# Substitutions in a nanobody directed at UPF0434 protein GX446_02345

Target, the bacterial UPF0434 protein GX446_02345: MIDTKLLEILACPACDSRPPVTLDGDTLACAECGRRYPIRDGIPIMLVDEAILPDQGGHETSGSSGT

Starting nanobody, numbered sequentially: QVQLVESGGGLVQAGGSLRLSCAASGRTSSIAANGWFRQAPGKERDIVAAINAHTGWTYYADSVKGRFTISRDNAKNTVYLQMNSLKPEDTAVYYCNALFIDARSYRLYESWGQGTQVTVSS

Structure prediction before any mutation:
Amino acid sequence: MIDTKLLEILACPACDSRPPVTLDGDTLACAECGRRYPIRDGIPIMLVDEAILPDQGGHETSGSSGT
Amino acid sequence: QVQLVESGGGLVQAGGSLRLSCAASGRTSSIAANGWFRQAPGKERDIVAAINAHTGWTYYADSVKGRFTISRDNAKNTVYLQMNSLKPEDTAVYYCNALFIDARSYRLYESWGQGTQVTVSS
Repeated sequence: MIDTKLLEILACPACDSRPPVTLDGDTLACAECGRRYPIRDGIPIMLVDEAILPDQGGHETSGSSGT
Repeated sequence: QVQLVESGGGLVQAGGSLRLSCAASGRTSSIAANGWFRQAPGKERDIVAAINAHTGWTYYADSVKGRFTISRDNAKNTVYLQMNSLKPEDTAVYYCNALFIDARSYRLYESWGQGTQVTVSS
């Protein structure tokens, strides 16, 4: 079993409170802000600029910026 | 996978200093965090310090705060534990640890070094 303090050092870089992230599929997810940090080829990308933002309803730029 | 090799342990008098090294090899870019643990005879293995491999954030157990410093040299894939003001209570086998993501399963795994003995005489 992985030590809790070791897991807690994997903290959300976007949050001042440094909440721990959890492994959720191919992302490391923050329960506080909802950001998900991608894991590419087994490499965690814990950068705010690379974070996947949470779905908070239909206000994101879906359907218009990819054309 | 990730392989770890500790070095730098030994015998030191109380009040002395020692620097432990932990060299990583293999898929070292998959390492998310590093830790140092210790286990005295007849006791459980306890975390001493941890470092986030990407942000550089650190954690220290209360018993070592202000005396021990964890650091990471990304160019050498090596983690260090600088131990100052050593006490007999610090006597233990010290293990380095890497928390890494397995590229096949996308799960967190640990890799451990072989351990290095630190003995602090009074």

All structures and binding outcomes here are computed predictions, and none comes from an experiment.

1. Thr55Ser, in CDR2, leaves computed binding essentially unchanged. Threonine only grazes target Pro13, and the smaller serine makes no lasting contact. Nanobody Ala32 also loses touch with target Leu10, at no evident cost. The starting design remains the parent.

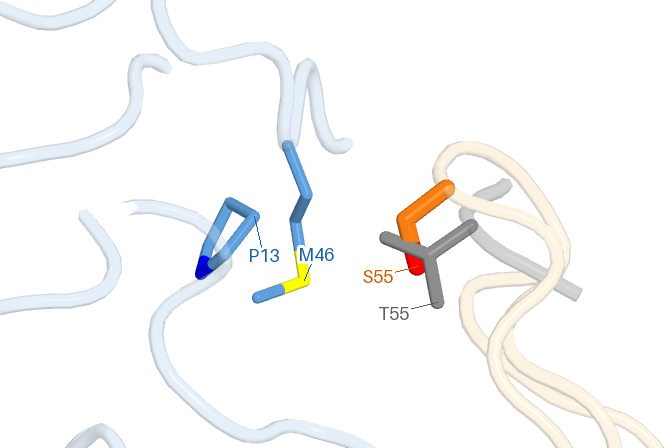
Thr55Ser near target Pro13 and Met46, with the old side chain in gray, the new one in orange and target residues in blue. Only one of the repeated predictions is pictured each time, with dashes for its possible hydrogen bonds; some don't hold up in repeat predictions, and the text doesn't count them.

2. Ile101Leu, in CDR3, is predicted to stabilize the complex. Isoleucine packs against target Ile39, Gly42 and Pro44, whereas leucine merely brushes Met46, and the nanobody shifts. Its Ser29, Ala32 and His54 lose their contacts, but its Tyr106 gains a main-chain hydrogen bond with target Met46 and packing against Leu47, while its Arg107 reaches target Ile43. The benefit probably comes from this repositioning. The mutant becomes the parent.

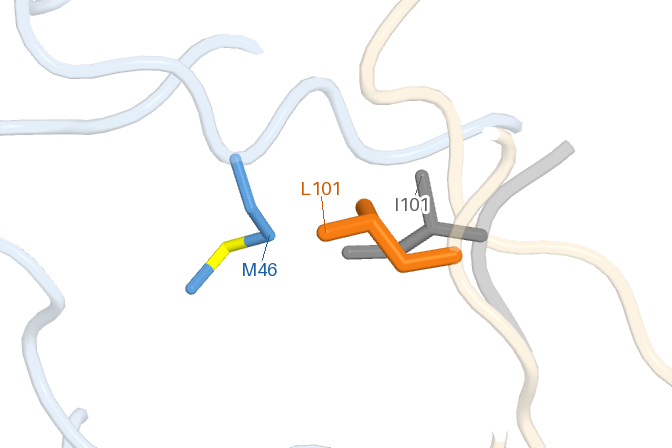
Ile101Leu beside target Met46, with the old nanobody superimposed on the new pose.

3. With Arg107Glu, in CDR3, computed binding goes down. Arginine lies against target Ile43, and the mutant, with its shorter, oppositely charged side chain, has no reliable docking position. The contacts do not reveal why.

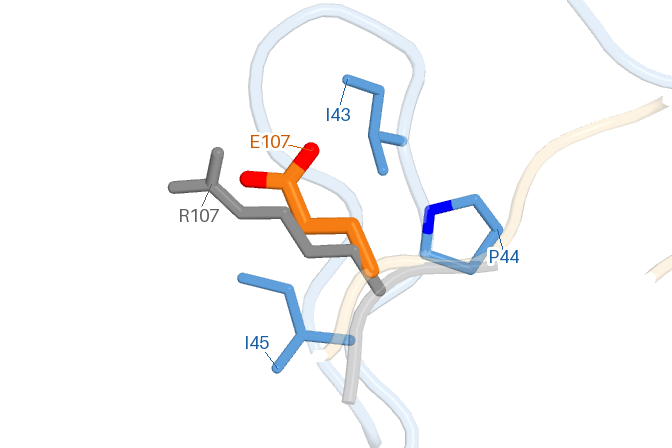
Arg107Glu laid onto the parent's pose, near target Ile43, Pro44 and Ile45.

4. The CDR2 mutant Trp57Ile scores about level with the parent, which is retained. Tryptophan covers target Arg18, Pro19 and Pro20, while isoleucine makes only a glancing contact with Ile9. The large ring therefore appears dispensable.

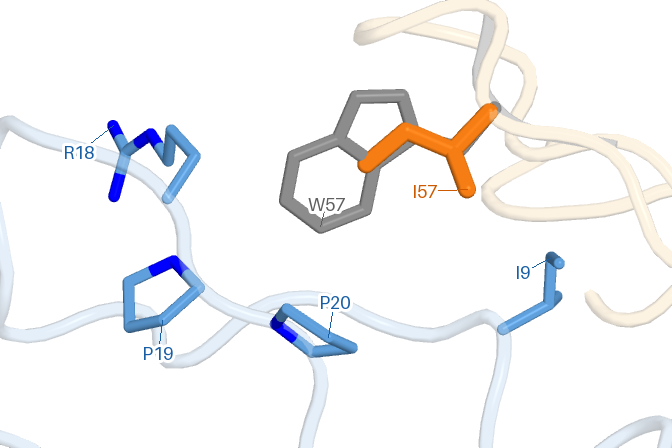
Trp57Ile with target Ile9, Arg18, Pro19 and Pro20.

5. Trp57Arg is computed to be favorable. Arginine keeps tryptophan's contact with target Pro20, adds packing against Ile9 and donates a hydrogen bond to the backbone of Arg18. A long aliphatic stem with a polar tip plausibly suits this mix of nonpolar side chains and exposed main chain. This mutant is the new parent.

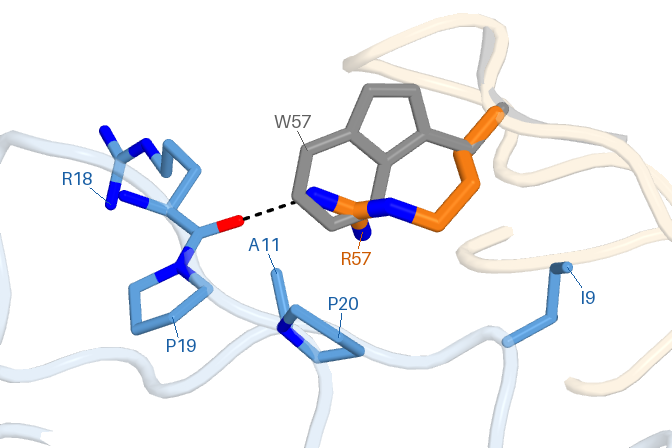
Trp57Arg with target Ile9, Ala11, Arg18, Pro19 and Pro20.

6. Ser105Leu, in CDR3, scores below the parent. Serine lightly touches target Ile45, and leucine finds no steady partner. The added hydrophobic bulk may simply be left exposed.

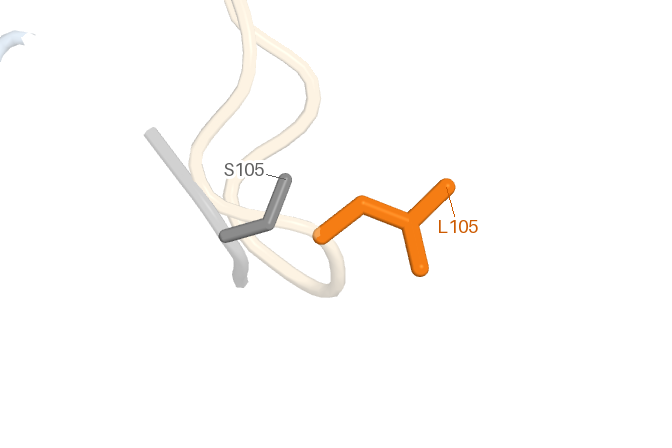
Ser105Leu, with no target residue close enough to be drawn.

7. Tyr106Ile is predicted to destabilize the complex. Isoleucine still packs against target Leu47, but the main-chain hydrogen bond to Met46 disappears, as does that between nanobody Leu108 and target Pro44. Branching next to the backbone may disturb the alignment of CDR3 with this target loop.

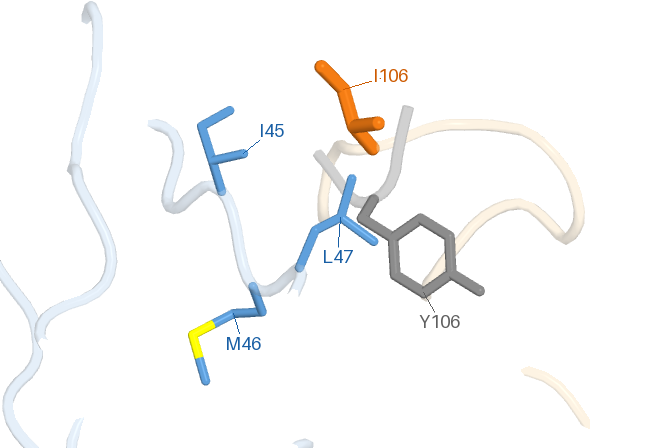
Tyr106Ile with target Ile45, Met46 and Leu47.

8. Together, Ser29Asp in CDR1 and Tyr106Gly make little difference to computed binding, and the parent stands. Neither residue at position 29 has a persistent contact. Glycine gives up the packing against target Leu47 but preserves the main-chain bond to Met46, and nanobody Arg57 gains a hydrogen bond to the backbone of target Glu8. The backbone at 106 seems to matter more than the ring, although the paired changes could mask each other.

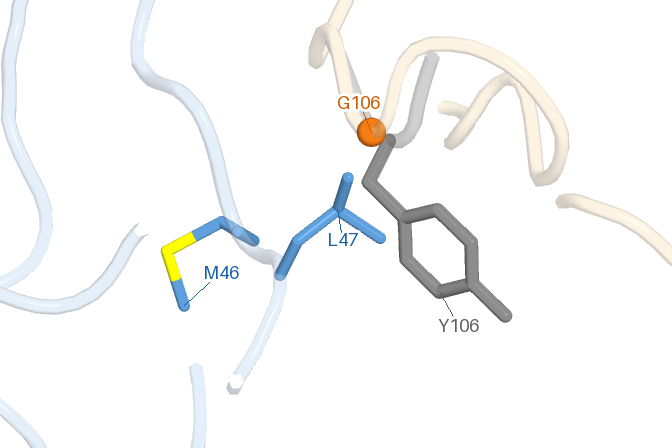
Tyr106Gly with target Met46 and Leu47.

9. Computed binding falls sharply when Leu108Pro and Tyr109Ser are combined in CDR3. In the parent, Leu108 packs against target Leu10 and Pro44 and bonds to the Pro44 backbone, while Tyr109 skims Ile43. The mutant cannot be placed with confidence. Proline lacks an amide hydrogen and could break the main-chain pairing, but its effect cannot be separated from that of serine.

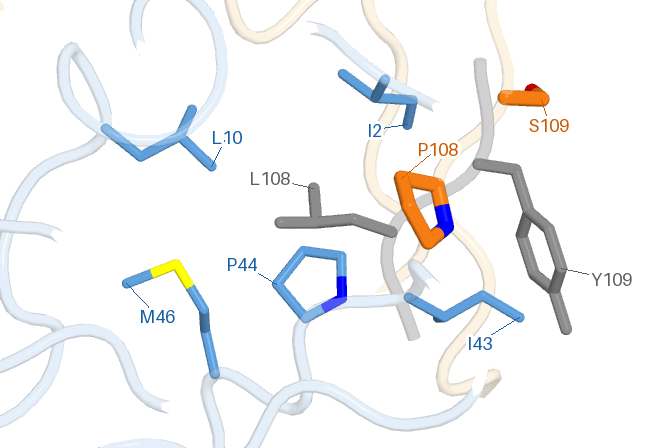
Leu108Pro and Tyr109Ser with target Ile2, Leu10, Ile43, Pro44 and Met46.

10. Tyr59Trp, in CDR2, is computed to be roughly neutral and is not kept. Either ring rests against Lys5 of the target helix, so the larger one apparently finds nothing more to cover.

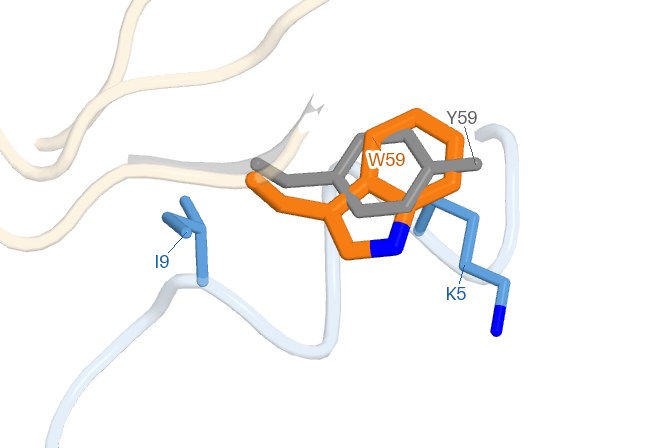
Tyr59Trp with target Lys5 and Ile9.

11. The double mutant Arg57Lys with Tyr59His scores below the parent. Lysine retains packing against target Ile9 and Pro20, and histidine still meets Lys5, but the hydrogen bond to the Arg18 backbone is gone. Lysine's shorter reach is a plausible cause, though the smaller ring at 59 may contribute.

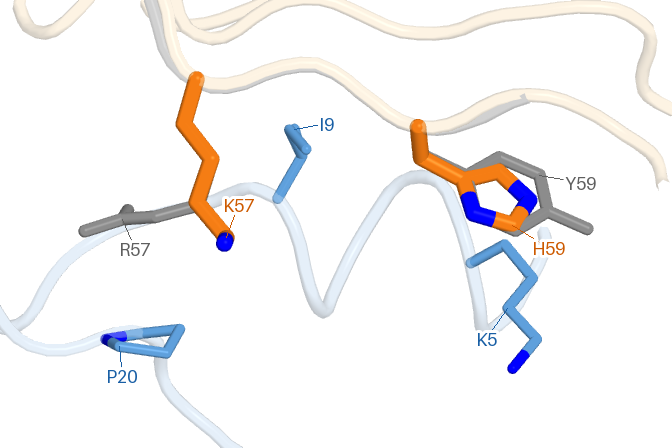
Arg57Lys and Tyr59His with target Lys5, Ile9 and Pro20, the old nanobody superimposed on the new pose.

12. Computed binding goes up with Leu108Ile. The main-chain bond and packing with target Pro44 survive, and the side chain exchanges contact with Leu10 for contact with Met46. Isoleucine favors an extended backbone, and its shape may fit this nonpolar patch better. The mutant replaces the parent.

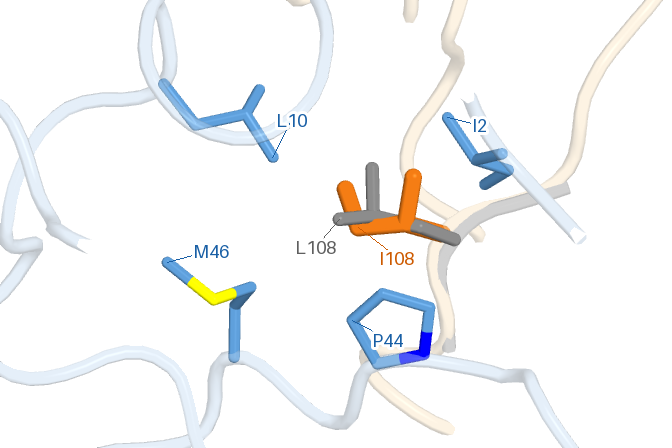
Leu108Ile with target Ile2, Leu10, Pro44 and Met46.

13. Ala33Phe, in CDR1, is predicted to destabilize the complex severely. Alanine sits just within reach of target Leu6, Ile9 and Leu10, and with phenylalanine no dependable pose emerges. These neighbors are hydrophobic, but they probably leave no room for a ring.

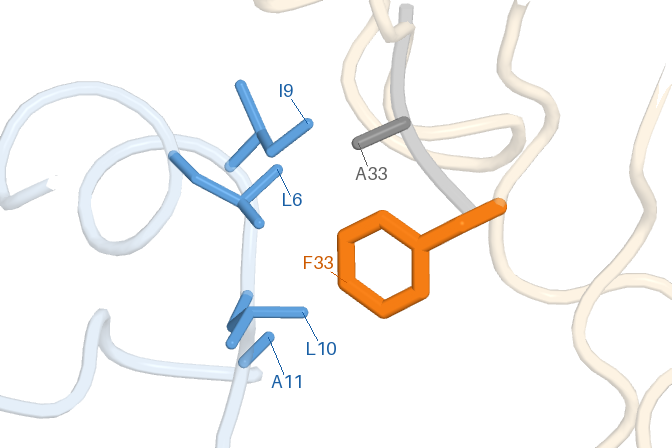
Ala33Phe with target Leu6, Ile9, Leu10 and Ala11.

14. Gly35Asn in CDR1 together with Leu99Pro in CDR3 is computed to be highly unfavorable. Glycine lies at the edge of contact with target Leu6, and leucine packs against Ile2, Leu6 and Leu10. The mutant's placement is uncertain. Asparagine may crowd the helix, proline may distort the base of CDR3, or both.

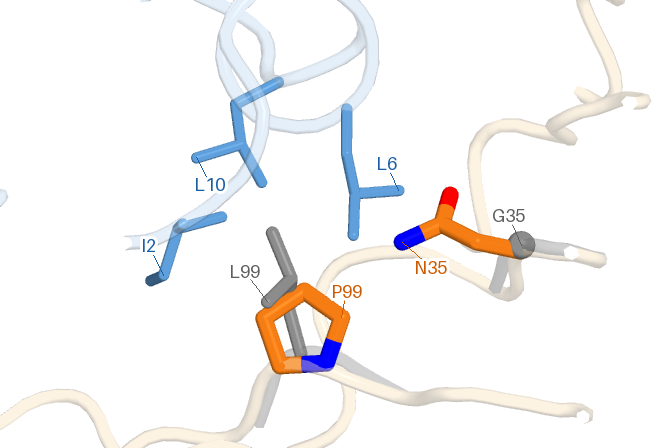
Leu99Pro and Gly35Asn laid onto the parent's pose, near target Ile2, Leu6 and Leu10.

15. Leu99Glu scores far below the parent. No convincing complex is modelled once leucine is removed from among target Ile2, Leu6 and Leu10. Burying a carboxylate there would likely cost hydration without supplying a polar partner.

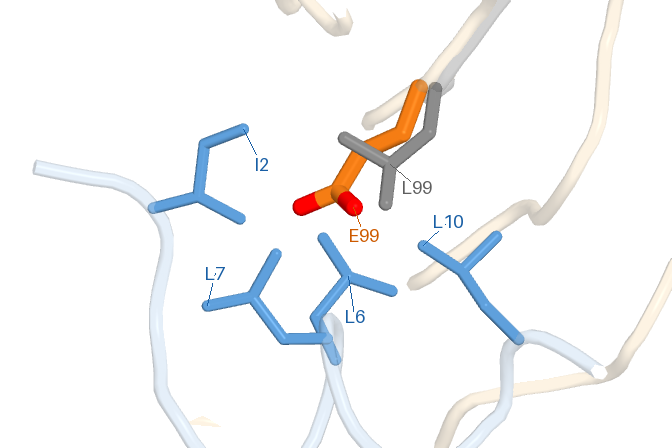
Leu99Glu laid onto the parent's pose, near target Ile2, Leu6, Leu7 and Leu10.

16. Phe100Arg and Arg107Glu, both in CDR3, are jointly predicted to stabilize the complex. Position 100 has no steady target contact before or after, glutamate packs against target Ile43 as arginine did, and nanobody Ile108 gains contact with target Leu10. Arg107Glu was unfavorable alone in an earlier parent, so its effect seems to depend on context. The contacts do not show which substitution deserves the credit, and both pass into the new parent.

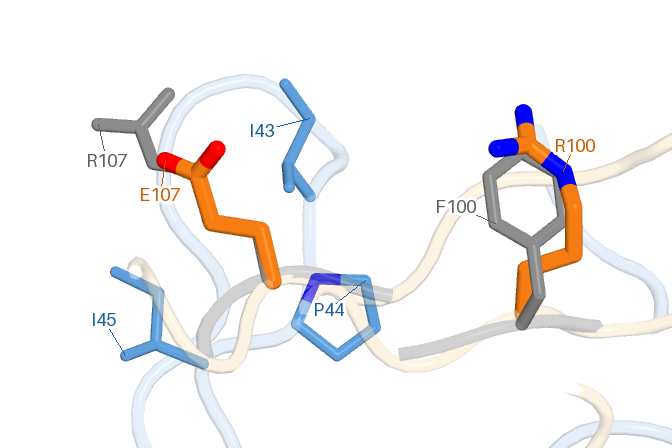
Arg107Glu and Phe100Arg with target Ile43, Pro44 and Ile45.

17. Asn52Ile, in CDR2, lowers computed binding drastically. Asparagine hydrogen-bonds to the backbone of target Ile9, and the mutant has no well-defined pose. Isoleucine cannot make that bond and may leave the target's backbone without a partner.

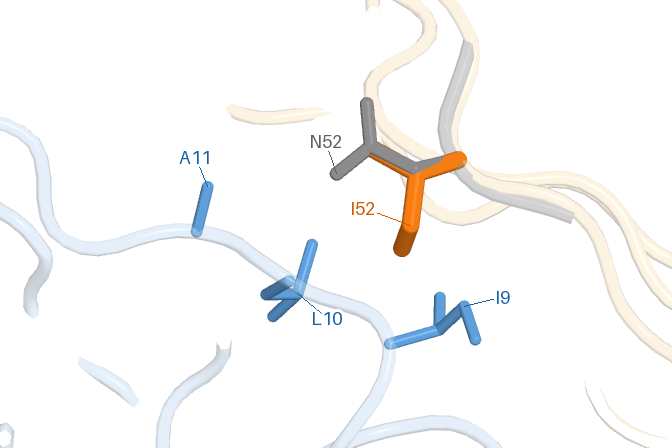
Asn52Ile laid onto the parent's pose, near target Ile9, Leu10 and Ala11.

18. Tyr106Trp is computed to be unfavorable. Tryptophan keeps the main-chain bond with target Met46 and the packing against Leu47, but nanobody Arg57 loses the hydrogen bond that it makes in this parent to the backbone of target Glu8. The larger ring may nudge the whole nanobody, though the local contacts offer no explanation.

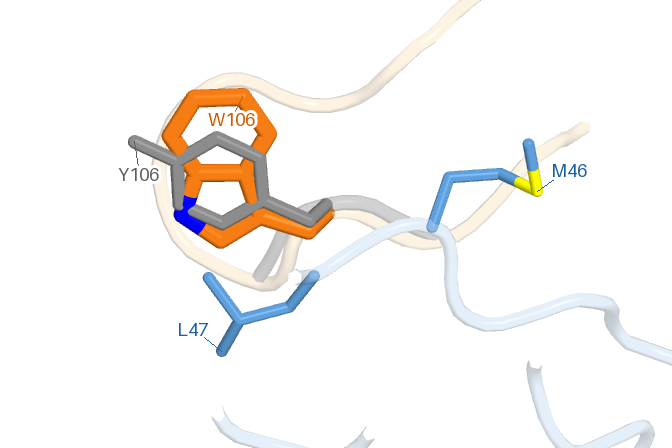
Tyr106Trp with target Met46 and Leu47.

The best design is mutant 16, which carries Trp57Arg, Phe100Arg, Ile101Leu, Arg107Glu and Leu108Ile. Its interface is modelled with confidence, and its predicted binding is far better than that of the starting nanobody.

Final sequence: QVQLVESGGGLVQAGGSLRLSCAASGRTSSIAANGWFRQAPGKERDIVAAINAHTGRTYYADSVKGRFTISRDNAKNTVYLQMNSLKPEDTAVYYCNALRLDARSYEIYESWGQGTQVTVSS

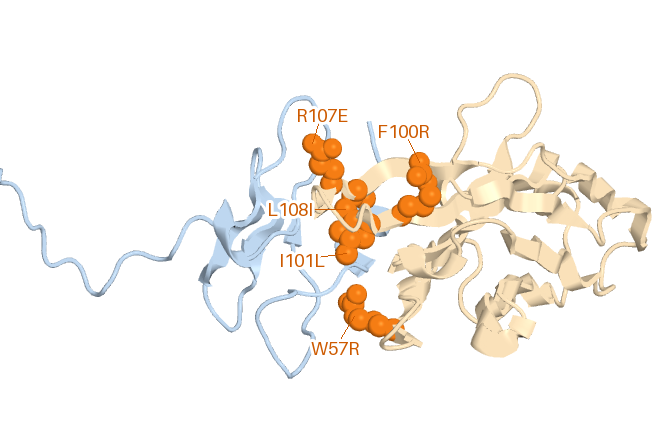
The final complex, with the target in pale blue, the nanobody in pale orange and the side chains that differ from the start as orange spheres.

The predictions favor a binder that covers the target's N-terminal helix and adjoining residues with closely fitting nonpolar side chains. Nanobody Leu99 meets target Ile2, Leu6 and Leu10, while framework Phe37 and Ile47 lie against target Asp3 and Leu6. CDR2 supplies an aromatic ring at 59 for target Lys5, together with hydrogen bonds from Asn52 and Arg57 to the backbone of target Ile9 and Glu8, respectively.

They also favor main-chain pairing of nanobody positions 106 and 108 with target Met46 and Pro44, supported by leucine at 101, isoleucine at 108 and tyrosine at 106, where glycine may also be tolerated. They disfavor bulk at 33, a buried charge at 99, a nonpolar replacement at 52, leucine at 105, and isoleucine or tryptophan at 106. Proline at 99 or 108 also looks risky, although each appears only alongside another substitution.